Shaping a nanobody against a DUF4286 family protein

A tryptophan in one of the target's helices is the most distinctive residue of this binding site, which spans both helices and strands. The target is a DUF4286 family protein from Bacteroidota, possibly just one domain of it, and the binder is a nanobody (VHH). All structures and effects on binding described here are computational judgments from predicted models of the complex, not measurements.

Target sequence: MIIERNVFQLRFGTAKESIQIWKEILDEAKKSNMHTPEIRLLTDISGRAYTLVMEIHLKSFTDINPKNTLWVSSPRFQELYRKFVPLCESAVREYYKIEQLI

Starting nanobody: EVQLVESGGGLVQPGGSLRLSCTASGMTHPIHQAGWYRQAPGNQRELAATIVKDRLIYYADSVKGRFTISRDKNTVYLQMNSLKPEDTAVYYCHLRVEIDFFYFEDYWGQGTQVTVSS

Backbone model:
């Protein structure tokens, strides 16, 4: 019902490395046997170049109990995220309500 | 150091109303999410209502239409109307504070008892 869109503007030349780090992040989250929401990793086909989007699809905020969303707080996530930060110029977090699915 | 002070709990008859408040002090980072959880004896703590970035509001189905969450700066309120015995629980204020883009800290109040009985 809710989409959290994390929109990253990457430094020029860092797209491949950034994508690899995020693929590893998501792979580790899937393996962890934690409550992991549905996640989409997107890159620009047109528009602003070097744009990486990580979307989290949430049923409700009852699924965002701090104890039940441990994948973001895990030491492995934080280690990989720290490698990503210097590749990123800016980040914006956006929330969207899904009004209808067809 | 962040501190949460809750008030407004108590004993009320079925159909009555209570207004909970929770004031945060010592804030050095923005509030990302504020809410109220509740825990009845023998049950797990459950989310009753939450507000994210002052715009996105969620209510549990069991309280929808009866409870209203609002926030004014560092104070979060829960207006509870048409109270039922099933609403009897300890209510906990919750803040999620954004320290960094993917690093949040969660703060919990000590809890305030709400008892609905005739």

Residues are numbered sequentially along each chain, not by an antibody scheme. At the start, the nanobody's CDR3 loop placed Phe102 against the target's Trp22 and its neighbours, with Phe101 lying on the adjacent strands. CDR2 covered the target's Ile2, Phe61 and Tyr95. Every substitution was made in the nanobody, and each variant was built on and compared with the working design, the best one found up to that point.

Variant 1. D106H left predicted binding essentially unchanged. Asp106, in CDR3, had rested against the target's Pro66, and histidine kept that contact while also reaching the target's Asn65. The negative charge seemed to matter little in this pose, and the working design kept its aspartate.

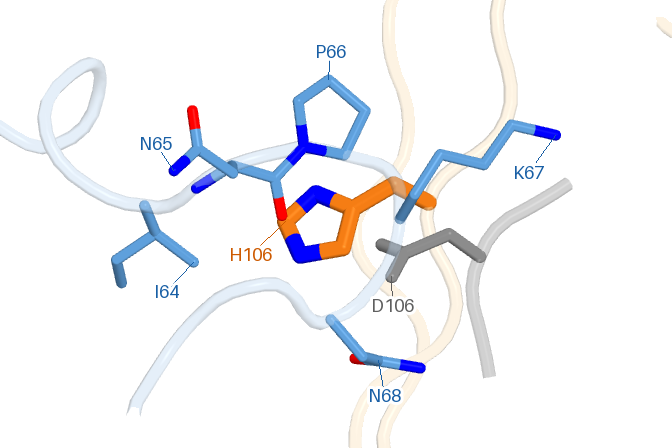
D106H near the target's Asn65 and Pro66, with the old side chain gray, the new one orange and target residues blue, as in all close-ups. These views use one predicted model apiece and draw its polar contacts as dashes; a bond that most other predictions lack is treated as absent in the text.

Variant 2. With F102M, the modelled interaction got stronger. Phe102 had sat among the target's Asn6, Phe8, Trp22, Met54, Phe77 and Tyr81. Methionine retained Trp22, Met54 and Tyr81, and the backbone hydrogen bond moved from the target's Gln78 to Tyr81. The pose shifted too: the nanobody's Gln33 gained a hydrogen bond to the backbone of the target's Ile64, while its His32 left the target's Tyr95 for Arg93. A flexible hydrophobic chain may have suited this aromatic pocket better than a rigid ring. F102M was carried forward.

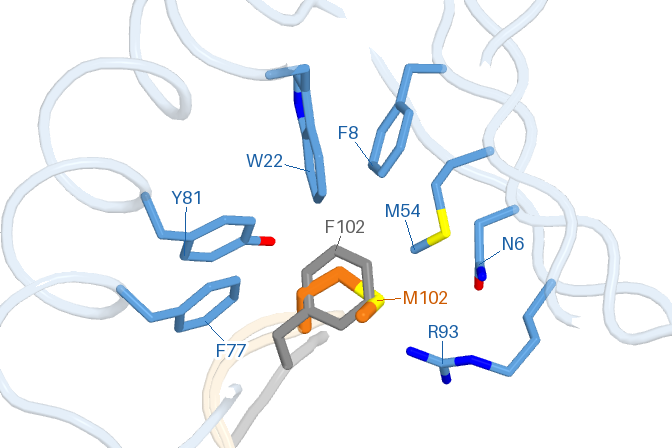
F102M among the target's Phe8, Trp22, Met54, Phe77 and Tyr81.

Variant 3. Y103G ranked far worse. Tyr103, in CDR3, had leaned against the target's helical Gln78 and Tyr81, which glycine only grazed. The nanobody's Arg45 also lost a backbone hydrogen bond with the target's Lys67. Removing the ring probably left the helix uncovered and loosened the loop, so tyrosine stayed.

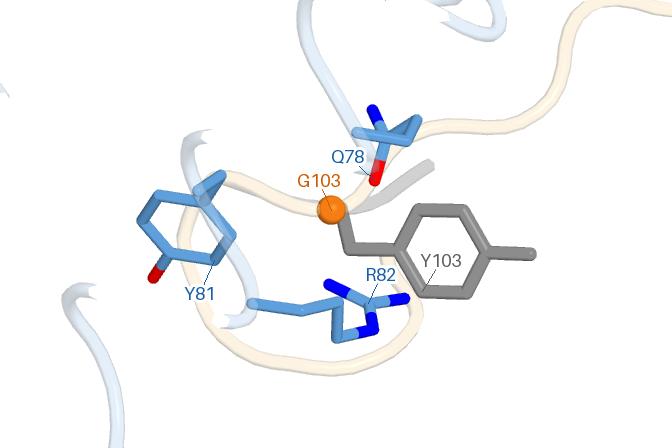
Y103G beside the target's Gln78, Tyr81 and Arg82.

Variant 4. D106N reduced predicted binding. Asp106 now only brushed the target's Ser73, and asparagine had similarly faint contact with Pro66, so local contacts explained little. Elsewhere, the nanobody's His32 regained the target's Tyr95, but its Tyr37 lost a hydrogen bond to the target's Asn65 and its Gln33 came off Pro66. Aspartate was retained.

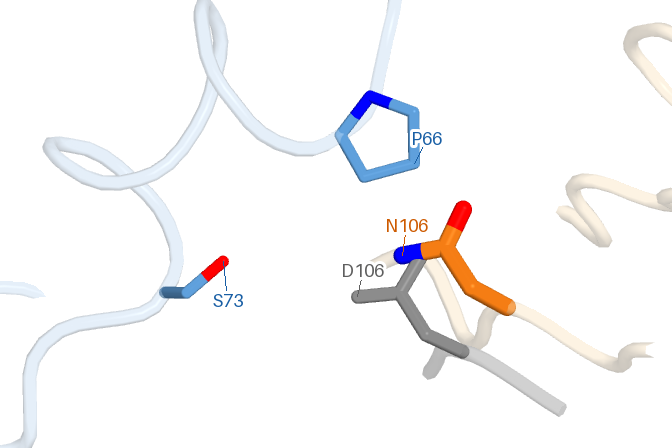
D106N with the target's Pro66 and Ser73.

Variant 5. F104K outperformed the working design in silico. Phe104, in CDR3, had contacted the target's Val72. Lysine kept that contact and added a backbone-to-backbone hydrogen bond with it, despite bringing a positive charge near the target's Arg93. The nanobody's Arg96 also gained a hydrogen bond to the backbone of the target's Pro66. The slimmer side chain may have let the loop settle closer while still offering hydrocarbon to the valine. F104K joined the working design.

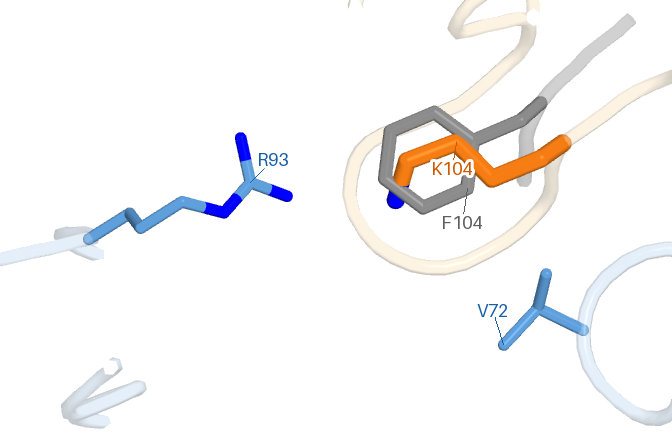
F104K with the target's Val72 and Arg93.

Variant 6. D106H, made on this newer background, sharply reduced predicted binding. Asp106 had by now formed a hydrogen bond with the target's Ser73. Histidine bonded to Thr69 and touched Pro66 instead, while the nanobody's Gln33 and Tyr37 lost their hydrogen bonds to the target's Ile64 and Asn65. A substitution that had been neutral in variant 1 was now costly, probably because the aspartate had acquired a role. It was not kept.

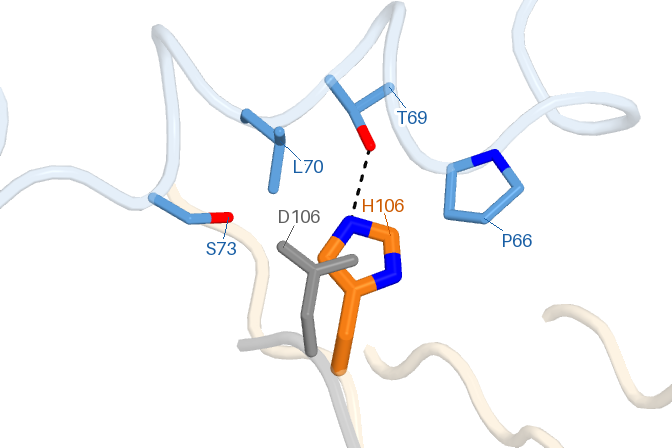
D106H near the target's Pro66, Thr69 and Ser73.

Variant 7. F101T made the modelled interaction much weaker. Phe101 had spread across the target's Asn6, Phe8, Ala91, Val92 and Arg93, with a backbone hydrogen bond to Arg93. With threonine, the nanobody could not be placed reliably. A short, branched side chain presumably could not cover this broad strand surface, and phenylalanine remained.

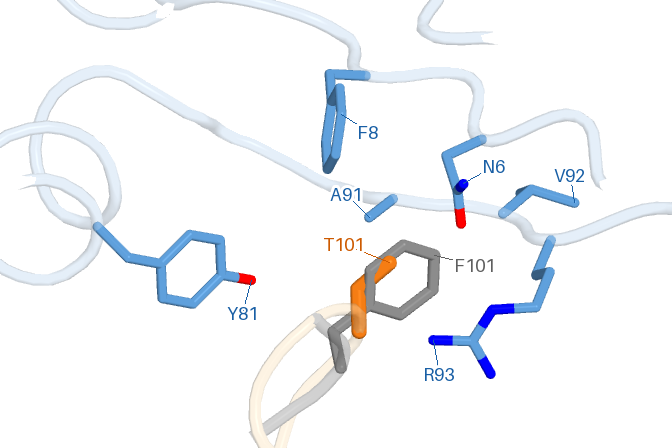
F101T with the target's Asn6, Phe8, Ala91, Val92 and Arg93.

Variant 8. F101S also ranked far worse and was dropped. Serine is smaller still, and again no dependable complex emerged. Both replacements had the backbone atoms needed to bond with the target's Arg93, which suggested that the ring's packing was what held this part of CDR3 in place.

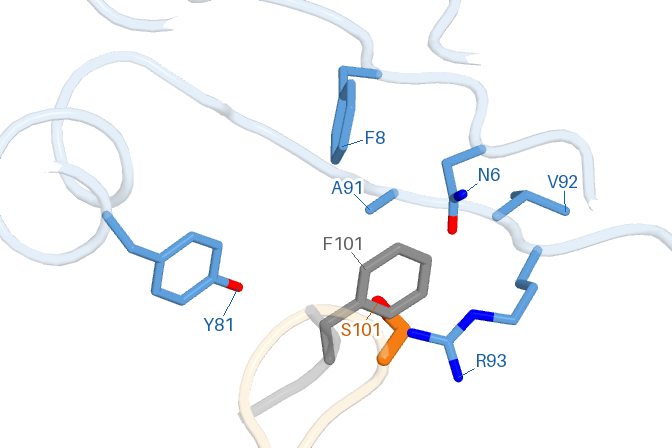
F101S with the target's Phe8 and residues Ala91 to Arg93.

Variant 9. Y103G/K104G underperformed badly in silico. Tyr103 now lay along the target's Ser73, Phe77, Gln78 and Tyr81, hydrogen bonding to Gln78, while Lys104 held Val72. Paired glycines removed both side chains, probably made the loop floppier, and left the pose uncertain. Y103G had already been damaging alone, so the share due to K104G was unclear. Neither was kept.

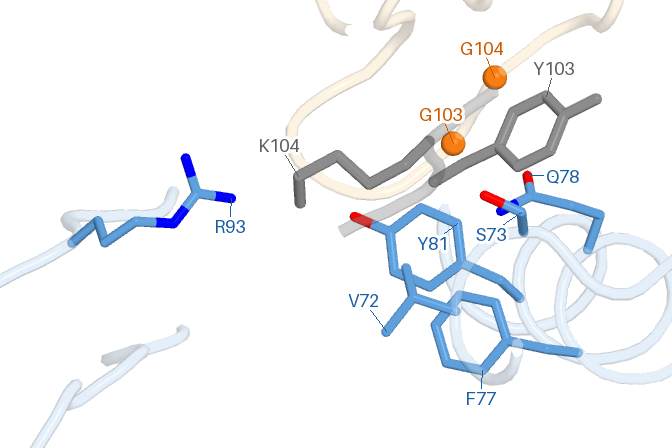
Y103G/K104G along the target's Val72, Ser73, Phe77, Gln78 and Tyr81.

Variant 10. For Y59R/D100F, predicted binding fell steeply. Tyr59, in CDR2, had only skimmed the target's Phe61, whereas Asp100, in CDR3, had rested on the target's Tyr81 and made a backbone hydrogen bond with it. The variant gave no trustworthy pose and was set aside. A bulky ring at 100 might have disturbed the loop, but this pair could not separate the two effects.

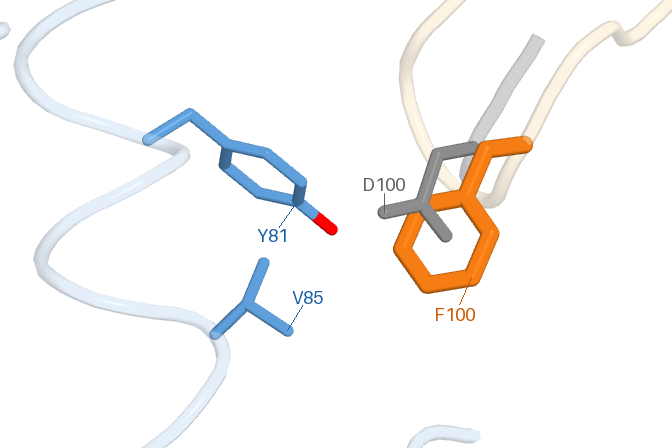
D100F beside the target's Tyr81 and Val85.

Variant 11. H32M ranked much worse. His32, in CDR1, made only glancing contact with the target's Glu4, Arg93 and Tyr95, and methionine was just as loosely engaged. However, the nanobody's neighbouring Gln33 lost its hold on the target's Ile64 backbone and Pro66, and its Tyr37 lost the hydrogen bond to Asn65. Histidine, which stayed, may have helped position these polar residues.

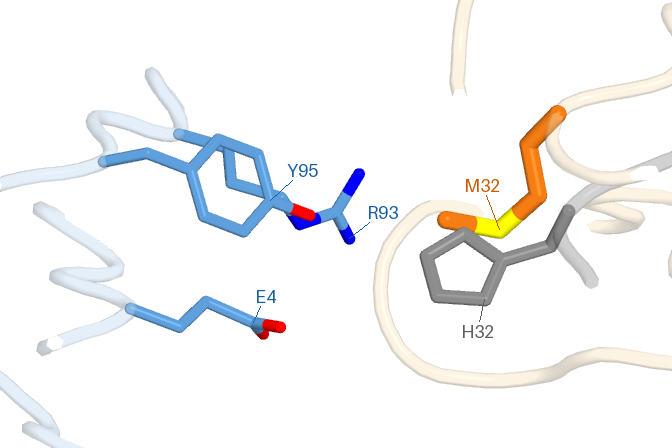
H32M near the target's Glu4, Arg93 and Tyr95.

Variant 12. R96N greatly weakened the modelled interaction. Arg96, in CDR3, had hydrogen bonded to the backbones of the target's Pro66 and Thr69 and pressed against Pro66 and Val72. Asparagine scarcely reached Thr69, and the nanobody's Tyr37 lost its bonds to the target's Asn65 and Lys67. Arginine's length and multiple hydrogen bond donors appeared well suited to this exposed backbone, and it was retained.

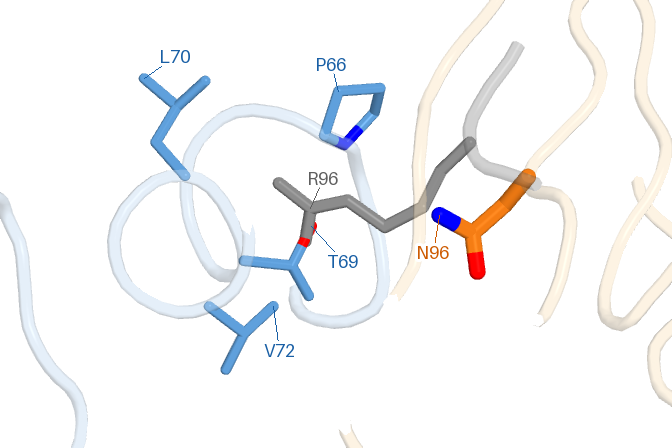
R96N with the target's Pro66, Thr69 and Val72.

Variant 13. Y59R on its own reduced predicted binding and was not adopted. Arginine, like tyrosine, hardly met the target's Phe61, and the other changes were gains in packing, so the contacts did not explain the decline. The drop was milder than in variant 10, suggesting that D100F had added to the damage there.

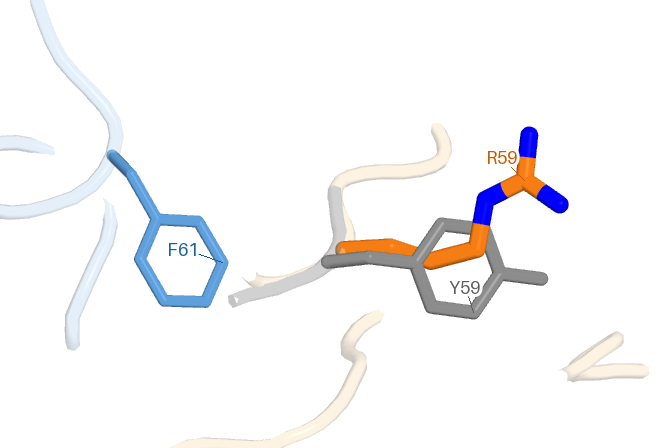
Y59R beside the target's Phe61.

Variant 14. With K104N, the design ranked far worse. Lys104 had both packed against the target's Val72 and bonded to its backbone. Asparagine removed the like charge near the target's Arg93, yet no convincing pose was found. Phenylalanine and lysine both offer more hydrocarbon than asparagine, so covering the valine may have mattered more than charge. Lysine stayed.

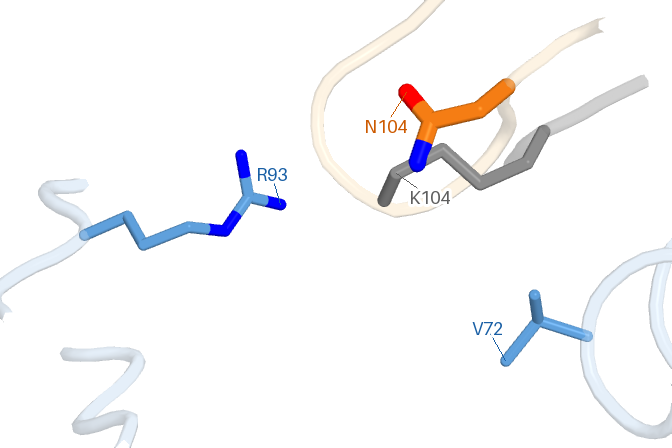
K104N near the target's Val72 and Arg93.

Variant 15. Y59W underperformed the working design in silico. The larger ring still had only marginal contact with the target's Phe61, while the nanobody's Tyr37 traded a hydrogen bond to the backbone of the target's Lys67 for simple packing. Since both replacements cost something, Tyr59 might support the nanobody's own structure. It was left in place.

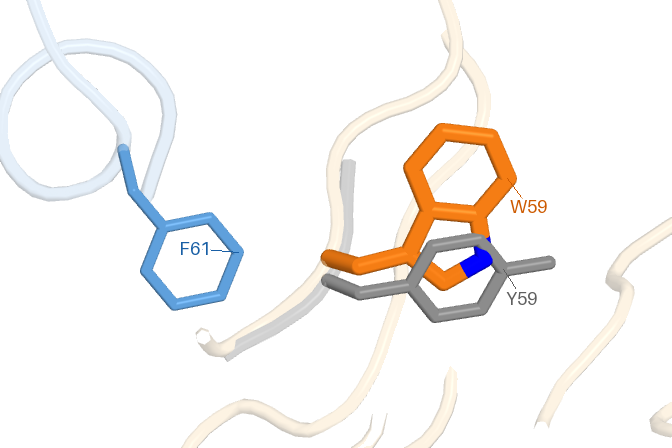
Y59W beside the target's Phe61.

Variant 16. Predicted binding dropped heavily with L56Q. Leu56, in CDR2, had made a hydrophobic contact with the target's Ile2, and with glutamine the placement of the nanobody became unreliable. A polar amide was probably a poor partner for this nonpolar patch, and the variant was discarded.

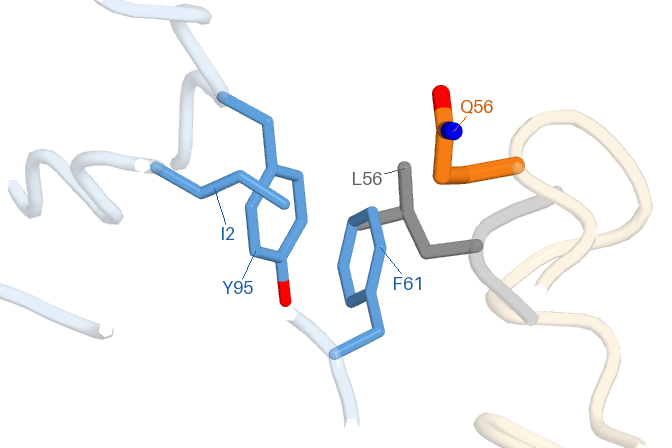
L56Q with the target's Ile2, Phe61 and Tyr95.

Variant 17. V52A/Y103P made the modelled interaction far weaker. Val52, in CDR2, had touched the target's Ile64, but alanine found no steady partner. Proline kept only Tyr81 of the target residues that Tyr103 had covered, and lost the hydrogen bond to Gln78. The pose shifted, and the nanobody's Gln33 lost its contacts. Either the lost bulk or proline's constrained backbone could have contributed, and neither substitution was kept.

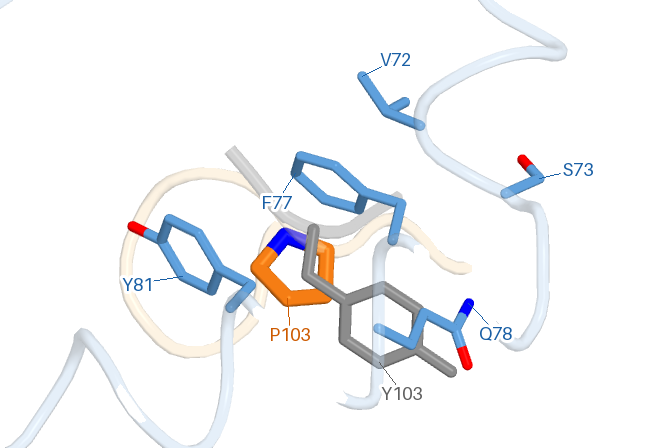
Y103P along the target's Ser73, Phe77, Gln78 and Tyr81.

Variant 18. Q33E/M102F ranked far below the working design and was rejected. Gln33, in CDR1, had bonded to the backbone of the target's Ile64, and glutamate lacks the side-chain donor such a bond probably needs. Met102 by now also reached the target's Asn6, Phe8 and Phe77, and restoring phenylalanine undid an earlier gain. No reliable pose resulted, and the blame could not be divided.

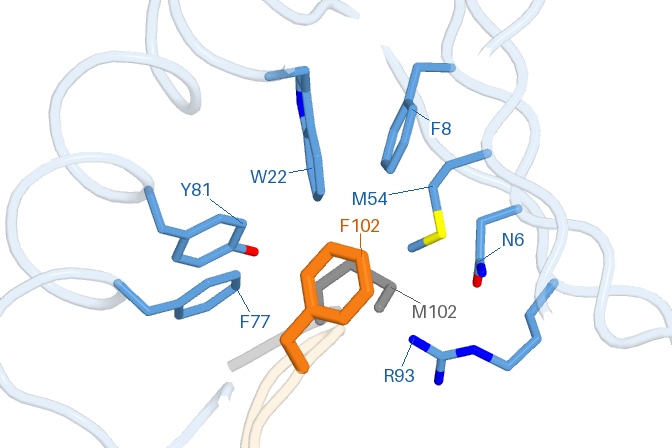
M102F among the target's Phe8, Trp22, Met54, Phe77 and Tyr81.

Variant 19. V52I/L56M improved predicted binding. At position 52, valine's contact with the target's Ile64 gave way to isoleucine's light touch on Tyr95. Met56 kept leucine's contact with the target's Ile2 and extended to Tyr95. A longer nonpolar chain plausibly bridged these strand residues, although neither substitution was tested alone. Both were carried forward.

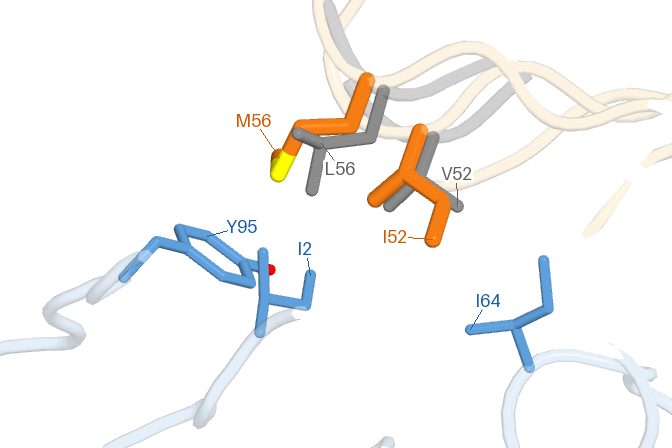
V52I/L56M near the target's Ile2, Ile64 and Tyr95.

The best design overall was variant 19, carrying V52I/L56M/F102M/F104K. It ranked far better than the starting nanobody, and its interface was predicted with confidence.

Final nanobody: EVQLVESGGGLVQPGGSLRLSCTASGMTHPIHQAGWYRQAPGNQRELAATIIKDRMIYYADSVKGRFTISRDKNTVYLQMNSLKPEDTAVYYCHLRVEIDFMYKEDYWGQGTQVTVSS

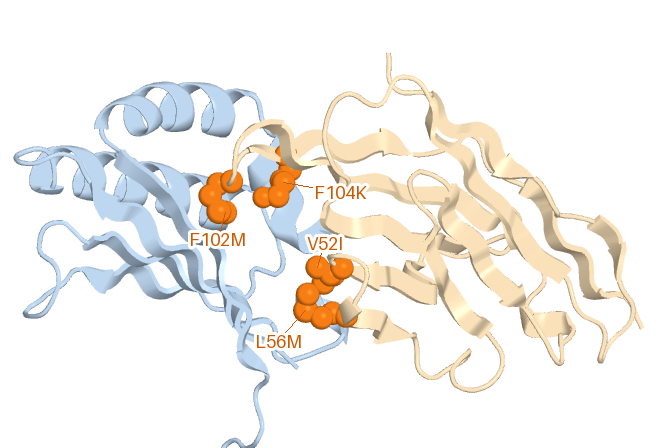
The final complex, with the target pale blue, the nanobody pale orange and the side chains that differ from the start as orange spheres.

For this target, the predictions favor a CDR3 that fills the hydrophobic surface around Trp22. On the nanobody, that means phenylalanine at 101 over the target's strands, flexible methionine at 102 in the pocket, tyrosine at 103 along the helix, and lysine at 104 against the target's Val72. In CDR2, they favor nonpolar residues at 52 and 56, with methionine spanning the target's Ile2 and Tyr95.

Around this core, the models favor polar groups with the right reach. The nanobody's Arg96 and Gln33 bond to the target's backbone between Ile64 and Thr69, its Tyr37 to Asn65, and its Asp106 to Ser73. Its Glu98, never varied, forms a salt bridge with the target's Arg93.

The predictions disfavor small side chains at 101 and 103, asparagine at 96 or 104, and glutamine at 56. They also favor leaving His32, Tyr59 and Asp106 alone, since even a lightly engaged nanobody residue could be costly to replace.